User: The target is dUTPase from Fructilactobacillus florum.

Target sequence: MEFEKLQTAIINYYRTVDTKQQRAWGTGQHLAAALFDLDLNLADFAKTKRLGGGSTNSGRTAKQAYLEALKTFVLLATLLHWNQQIQLSSTGLAKIQQLPVDDNPKQITLYLAIKNMLLKAYYQHDQDCFQHAWQLFLKWGLVDDGYQPEALVAELLAQVTEKTAQMVNHEGE

Starting minibinder: MTDEEALKEAIRLYRQGKFKEIVKIAKQNPGLYEYVRKVNKENKENGEDDDDSAIVSFLLIYLYFIKEDDDDDSQ

The two are predicted to dock like this:
């Protein structure tokens, strides 16, 4: 699993964007922006699965929304220095894939649970809440939507690496 | 406490995000994991769809992750 490479690629991408946009942000602004983006991507994933009664996202698939949420989840963990709380061990993945599929139309409740845990993690600096949000997120994509973890990581790594290279190749001094 | 009482307390603690206290309850009640698994299965088979049934499913996920395969001394 190339998850460690993905974590490195995401922070390198973020720093490249940060430099290119000449951001003068403090740590608190980076954290708030990352949390905001993660919540938007989670809501977008929920909506592209018709969890609110309709599709409004032209051109974006549920998997694409999930990948963007995965990217921002990893970014937020890295900015918080909580990479240990977002693990993709072979043992943990085997456990997740034994969980029952939830075909219940209450996927909004799952989104709200993730959002609640992320807000508790942010305001209370609570690593346990953050880790549980991650567990719920993994179950949602890997079990309920059946995504393959190796494919998700490889696809996202390729996307992030390509975007970083494009920015570096086109950037002047 | 009984497994049923332990589950009610674990749900209350889950709503509060007090996961360290849930771990303590789980250690004090070794039957809790299997009881939560049973309740989750029954809820799904019966079509239960209230807030507590959702929390039971989320709690099962949490307890499954803290249930270590290499627990050397359980008794």
């Amino acid at each position: 699993m190339e998850f460690e490479k993905l974590q490195t690629a995401i922070i390198n991408y973020y720093r490249t964007v940060d430099t290119k946009q000449q951001r003068a942000w403090g740590t608190g602004q980076h954290l708030a922006a990352a949390l905001f983006d993660l919540d938007l991507n989670l809501a977008d994933f929920a909506k592209t699965k018709r969890l609110g009664g309709g599709s409004t996202n032209s051109g974006r698939t549920a998997k694409q929304a999930y990948l963007e949420a995965l990217k921002t989840f990893v970014l937020l963990a890295t900015l918080l220095h909580w990479n240990q709380q977002i693990q993709l061990s072979s043992t943990g993945l085997a456990k997740i894939q034994q969980l029952p599929v939830d075909d219940n139309p209450k996927q909004i409740t799952l989104y709200l649970a993730i959002k609640n845990m992320l807000l508790k993690a942010y305001y209370q600096h609570d690593q346990d809440c953050f880790q549980h949000a991650w567990q719920l997120f993994l179950k949602w994509g890997l079990v309920d939507d059946g995504y393959q973890p190796e494919a998700l990581v490889a696809e996202l790594l390729a996307q992030v690496t390509e975007k970083t290279a494009q920015m570096v190749n086109h950037e002047g001094e | 406490m009984t497994d049923e009482e332990a589950l009610k307390e674990a749900i209350r603690l889950y709503r509060q995000g007090k996961f360290k206290e849930i771990v303590k309850i789980a250690k004090q009640n070794p039957g809790l994991y299997e009881y939560v698994r049973k309740v989750n299965k029954e809820n799904k088979e019966n079509g239960e769809d209230d807030d507590d049934s959702a929390i039971v499913s989320f709690l099962l996920i949490y307890l499954y992750f803290i249930k270590e395969d290499d627990d050397d001394d359980s008794q």

Expert: All structures, and all verdicts on whether a change strengthens, weakens or maintains binding, are computed rather than measured.

User: Is Tyr14→Met, in the binder's first helix, an upgrade?

Expert: No, it is predicted to be a large downgrade. Tyr14 rests against the target's Met117 and His132 and hydrogen-bonds to that histidine. With methionine, the binder has no reliable placement on the target, perhaps because a flexible chain replaces neither the ring nor its hydroxyl. The starting design remains the reference, the best so far, on which each round builds.

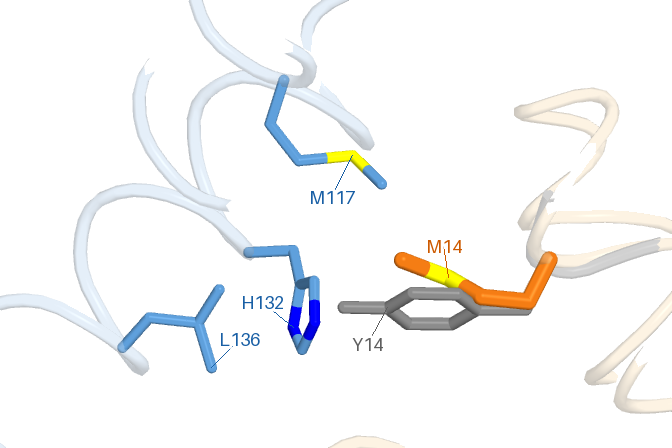
Tyr14→Met laid onto the earlier design's pose, with the old side chain gray, the new one orange, and target residues Met117, His132 and Leu136 blue. Only one of the repeated predictions is pictured each time, with dashes for its possible hydrogen bonds; the discussion ignores those that don't recur across predictions.

User: Is Phe58→Tyr, in the binder's fourth helix, an upgrade over the reference for binding?

Expert: Yes, a large predicted upgrade. Phe58 contacts the target's Thr109, Leu110, Ala113 and Leu136, and tyrosine keeps all but Thr109. Elsewhere, binder Lys44 meets target Pro100, while binder Tyr62 slips away from target His132. This mostly nonpolar patch appears to have room for a hydroxyl, though the contacts don't explain so large a gain. Tyr58 joins the reference.

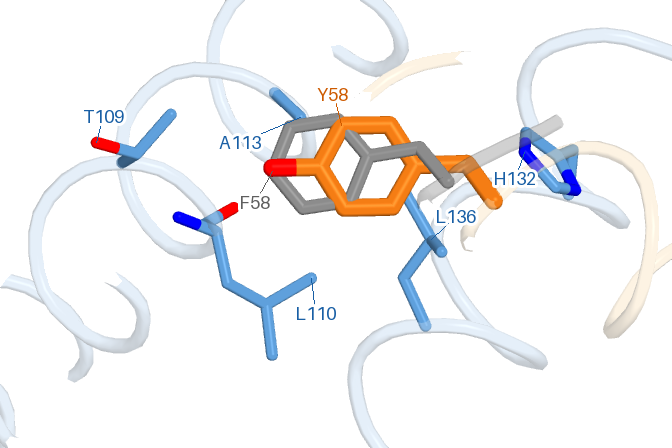
Phe58→Tyr beside target residues Thr109, Leu110, Ala113 and Leu136.

User: How does Lys67→Glu, in the same helix, alter the way the binder recognises the target?

Expert: Predicted recognition worsens. Lys67 only grazes the target's Lys95, whereas glutamate forms a salt bridge with it. That looks attractive and leaves the loss unexplained, although exposed charge pairs often gain little over contact with water. Lys67 stays.

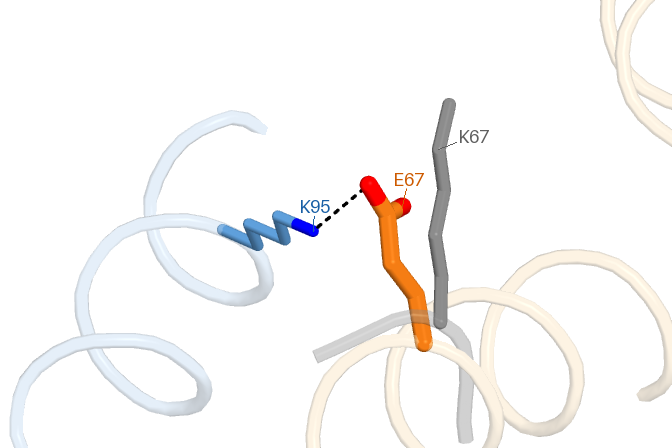
Lys67→Glu beside the target's Lys95.

User: What is your verdict on Tyr62→Arg, also in the fourth helix: a help, a hindrance, or neither?

Expert: A major hindrance to predicted binding. Tyr62 only brushes the target's His132 and Gln135. Arginine hydrogen-bonds to target Gln131 instead, and binder Glu68 loses its hydrogen bond to target Ser89. The ring may help seat the helix more than its light contacts suggest, and it is retained.

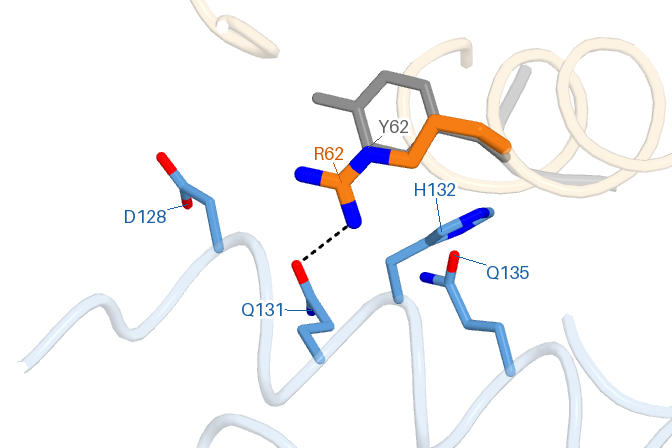
Tyr62→Arg with target residues Asp128, Gln131, His132 and Gln135.

User: What does Tyr64→Phe, further along that helix, do to the binder's affinity?

Expert: It raises the predicted affinity. Tyr64 lies against the target's Lys95, Ile96 and Leu99; phenylalanine keeps these and adds Gly92. Without the hydroxyl, the ring probably settles more easily on this largely nonpolar surface.

Other contacts shift too. Binder Arg15 gains a backbone hydrogen bond to target Lys120, binder Tyr58 bonds to the backbone of target Thr109, and binder Leu60 replaces Lys44 against target Pro100. Binder Phe65 leaves the target's Gly92 and Ile96. Phe64 is carried forward with Tyr58.

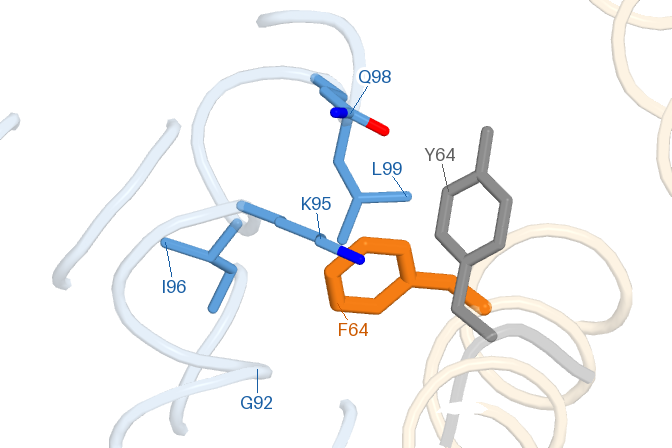
Tyr64→Phe with target residues Gly92, Lys95, Ile96 and Leu99.

User: Is Glu68→Ala, a helical turn further on, an upgrade?

Expert: Yes, the prediction is an upgrade. Glu68 touches the target's Thr91 and Gly92. Alanine keeps only Thr91, which binder Asp71 now meets as well. A small, helix-favoring residue may fit here without the cost of drawing a charge out of water. The reference now includes Ala68.

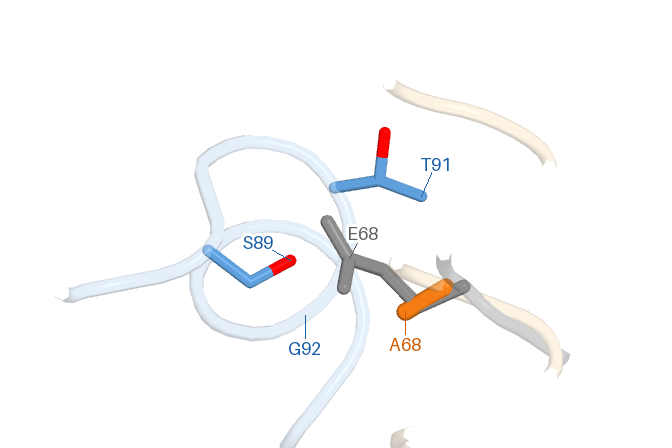
Glu68→Ala near the target's Ser89, Thr91 and Gly92.

User: Is Phe65→His, in the fourth helix, an upgrade over that reference for binding?

Expert: No, it's a steep computed downgrade. Phe65 leans on the target's Gln135 and Leu138. Histidine hydrogen-bonds to target Gln131 and Gln135 but gives up the leucine, and the binder's Arg15, Leu60 and Phe64 also lose contacts. The new polar bonds apparently cannot repay the loss of a hydrophobic ring, so Phe65 stays.

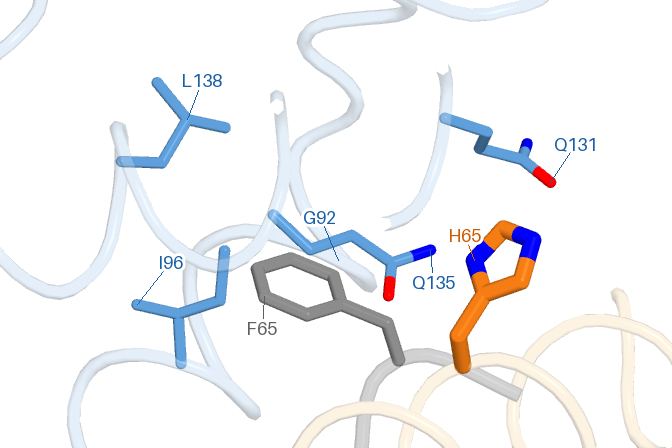
Phe65→His with target residues Gln131, Gln135 and Leu138.

User: How does Phe64→Tyr alter recognition, now that the binder carries Ala68?

Expert: Modelled recognition worsens sharply. Tyrosine holds on to the target's Lys95 and Leu99 but loses Gly92 and Ile96. The binder's Lys44 and Phe65 regain contacts, while its Arg15, Leu60 and Tyr62 shed some. Together with the earlier round here, this suggests that the hydroxyl disturbs the fit with either residue at binder position 68. The reference keeps Phe64.

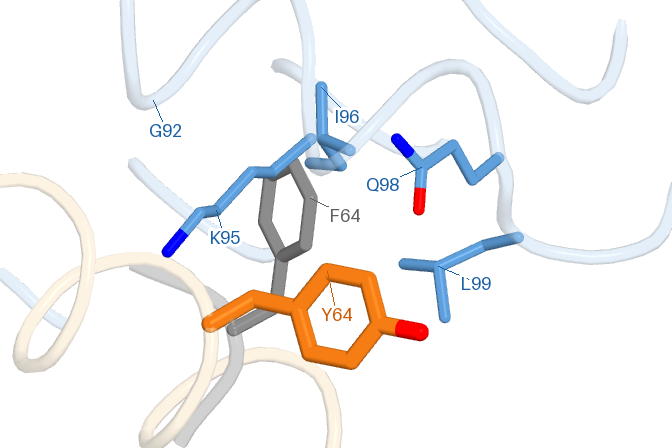
Phe64→Tyr beside the target's Gly92, Lys95, Ile96 and Leu99.

User: Back in the first helix, is Tyr14→Phe a help, a hindrance, or neither?

Expert: A severe hindrance, by prediction. Phenylalanine retains the ring that meets the target's Met117 and His132, but lacks the hydroxyl for bonding to His132, and no dependable bound arrangement emerges. Since only the hydroxyl differs, that hydrogen bond is probably central. Tyr14 stays.

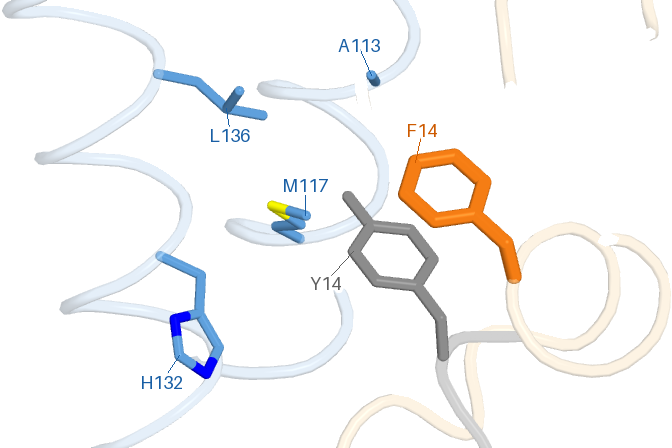
Tyr14→Phe with target residues Ala113, Met117, His132 and Leu136.

User: What does Arg15→Met, next door, do to affinity?

Expert: Nothing meaningful; predicted affinity holds steady. Both residues hydrogen-bond to the target's Lys120 through their backbone, which likely explains why swapping the side chain matters so little. The reference keeps Arg15.

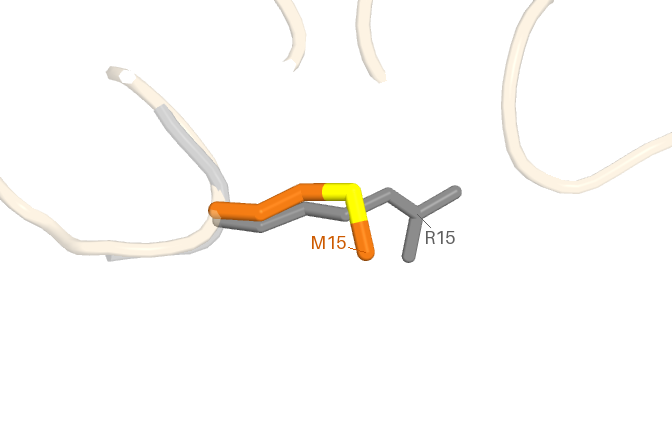
Arg15→Met, with no target residue close enough to be drawn.

User: Is Ile61→Phe, in the fourth helix, an upgrade?

Expert: No, a large downgrade is predicted. Ile61 nestles among the target's Leu99, Gln135, Leu136 and Lys139. Phenylalanine reaches Ile96 and His132 but loses Lys139. Although the binder's Tyr58, Phe64 and Phe65 gain contacts, its Lys44 and Leu60 lose theirs with the target loop from Leu99 to Val101. The bulkier ring may lever the binder away from that loop. Ile61 remains.

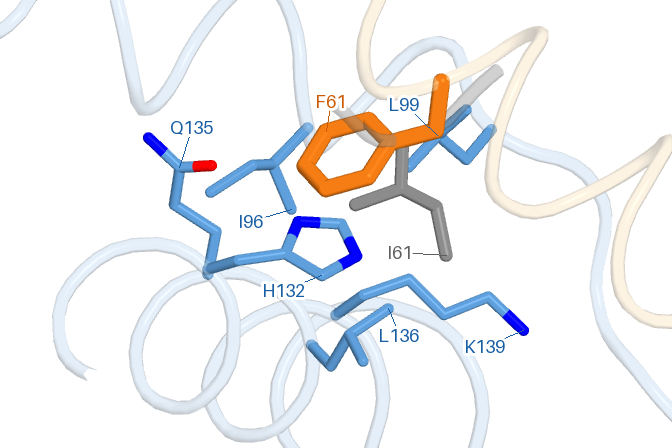
Ile61→Phe among the target's Ile96, Leu99, His132, Gln135, Leu136 and Lys139.

User: Is Lys44→Arg, in the third helix, an upgrade over the reference for binding?

Expert: No, it's predicted to be a sideways move. Lys44 hydrogen-bonds to the backbone of target Val101. Arginine does too, and adds contact with target Pro100 and a salt bridge to target Asp102. Competition from water may offset these additions. Lys44 is kept.

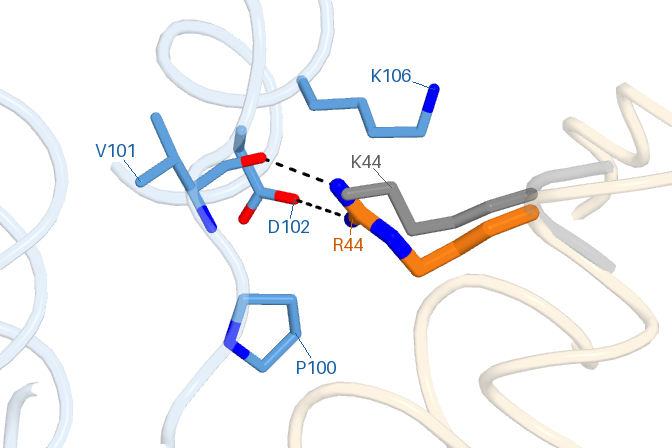
Lys44→Arg near target residues Pro100, Val101 and Asp102.

User: How does Tyr14→Val alter the way the binder recognises the target?

Expert: Recognition is expected to be far worse. Short, branched valine offers neither tyrosine's broad face for target Met117 nor its hydrogen bond to target His132, and the binder's position becomes uncertain. As with methionine and phenylalanine, hydrophobic character alone seems insufficient. The reference is unchanged.

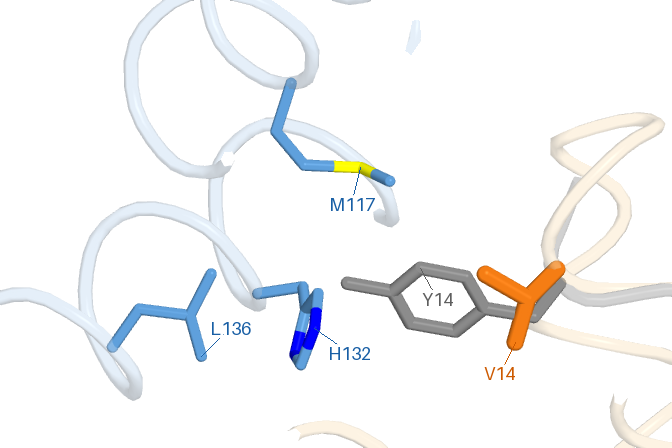
Tyr14→Val laid onto the earlier design's pose, with target residues Met117, His132 and Leu136.

User: Does Phe19→Arg, in the second helix, help binding, hinder it, or neither?

Expert: It greatly hinders predicted binding. Phe19 covers the target's Met117, Asp128, Cys129 and His132, sharing a patch with binder Tyr14. Arginine yields no trustworthy model of the complex. Despite the nearby aspartate, this spot seems to need a nonpolar ring more than a positive charge. Phe19 stays.

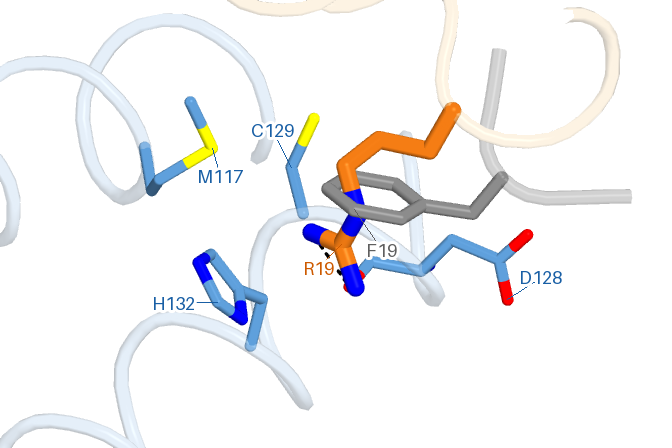
Phe19→Arg with the target's Met117, Asp128, Cys129 and His132.

User: What does Ile61→Ala do to the binder's affinity?

Expert: It lowers the computed affinity drastically. Alanine is probably too small to fill isoleucine's space among the target's Leu99, Gln135, Leu136 and Lys139, and the binder finds no convincing seat. Since phenylalanine also fares badly, the site appears selective for size and shape. Ile61 is retained.

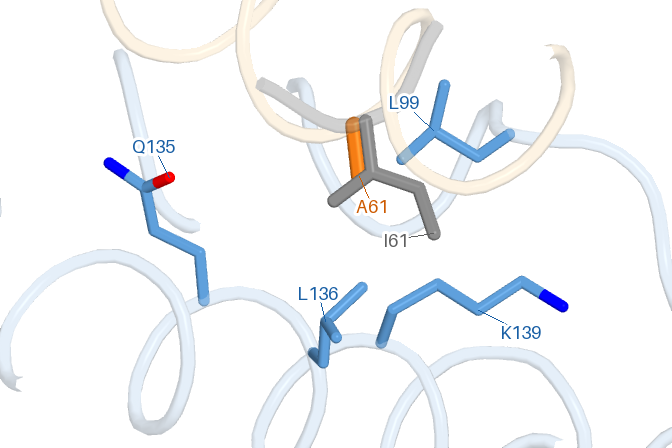
Ile61→Ala among target residues Leu99, Gln135, Leu136 and Lys139.

User: Is Asn40→Glu, in the third helix, an upgrade?

Expert: No, more of a sidegrade in the prediction. Asn40 just skims the target's Pro100. Glutamate makes fuller contact but brings its negative charge near target Asp102, so the effects may cancel. Asn40 remains.

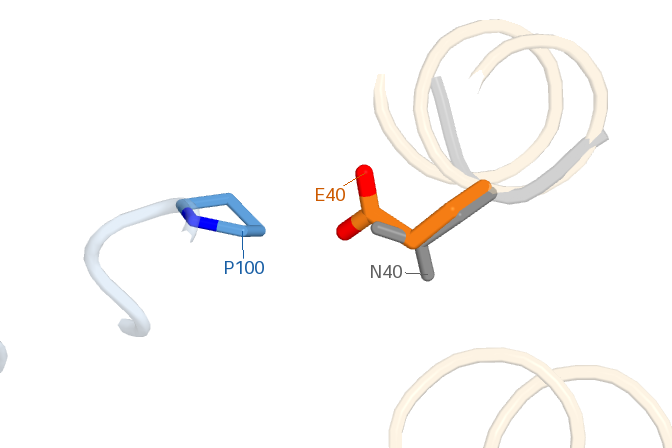
Asn40→Glu beside the target's Pro100.

User: Is Tyr62→Gln an upgrade over the reference for binding?

Expert: No, it's a large predicted downgrade. In this reference Tyr62 sits against target His132, and glutamine does too. The binder's Tyr58 and Phe65 gain contacts, but its Phe19 loses target Cys129, its Leu60 loses target Leu99, and its Lys20 no longer forms a salt bridge with target Asp128. As with arginine, removing the ring may unsettle the wider interface. Tyr62 stays.

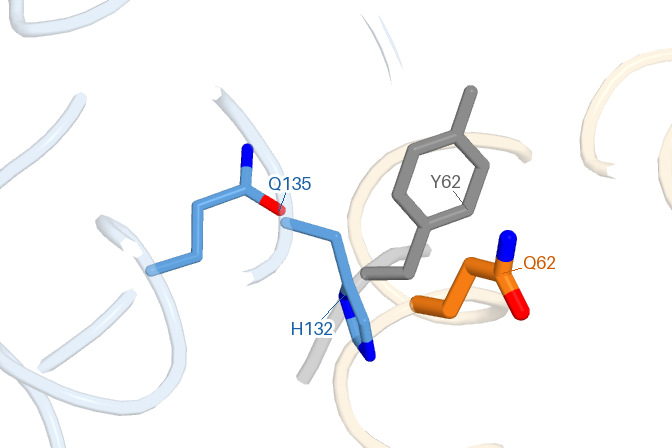
Tyr62→Gln with target residues His132 and Gln135.

User: Which design is best overall?

Expert: The one combining Phe58→Tyr, Tyr64→Phe and Glu68→Ala. It is predicted to bind far better than the starting design, and its interface is modelled with confidence.

Final sequence: MTDEEALKEAIRLYRQGKFKEIVKIAKQNPGLYEYVRKVNKENKENGEDDDDSAIVSYLLIYLFFIKADDDDDSQ

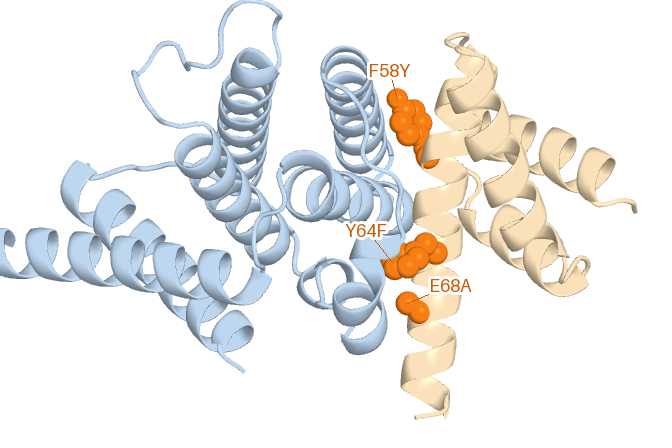
The whole final complex, with the target pale blue, the binder pale orange, and side chains that differ from the start as orange spheres.

User: What does this target want from a binder?

Expert: The predictions favor aromatic residues over the target's Met117 and His132: binder Tyr14, complete with its hydroxyl, and Phe19, supported by Tyr62. Along the binder's fourth helix, they favor tyrosine at 58 against target Leu110, Ala113 and Leu136, and a medium, branched isoleucine at 61 between target Leu99 and Leu136. Phenylalanine suits binder positions 64 and 65, and a small alanine suits 68, beside target Thr91. Binder positions 15, 40 and 44 tolerate the changes tried, without benefit.

The predictions argue against removing the rings at binder positions 14, 19 and 62, enlarging or shrinking 61, and making 64 or 65 more polar. They give no reward for the added salt bridges at 44 or 67, and they favor keeping a close hydrophobic fit over trading it for extra hydrogen bonds.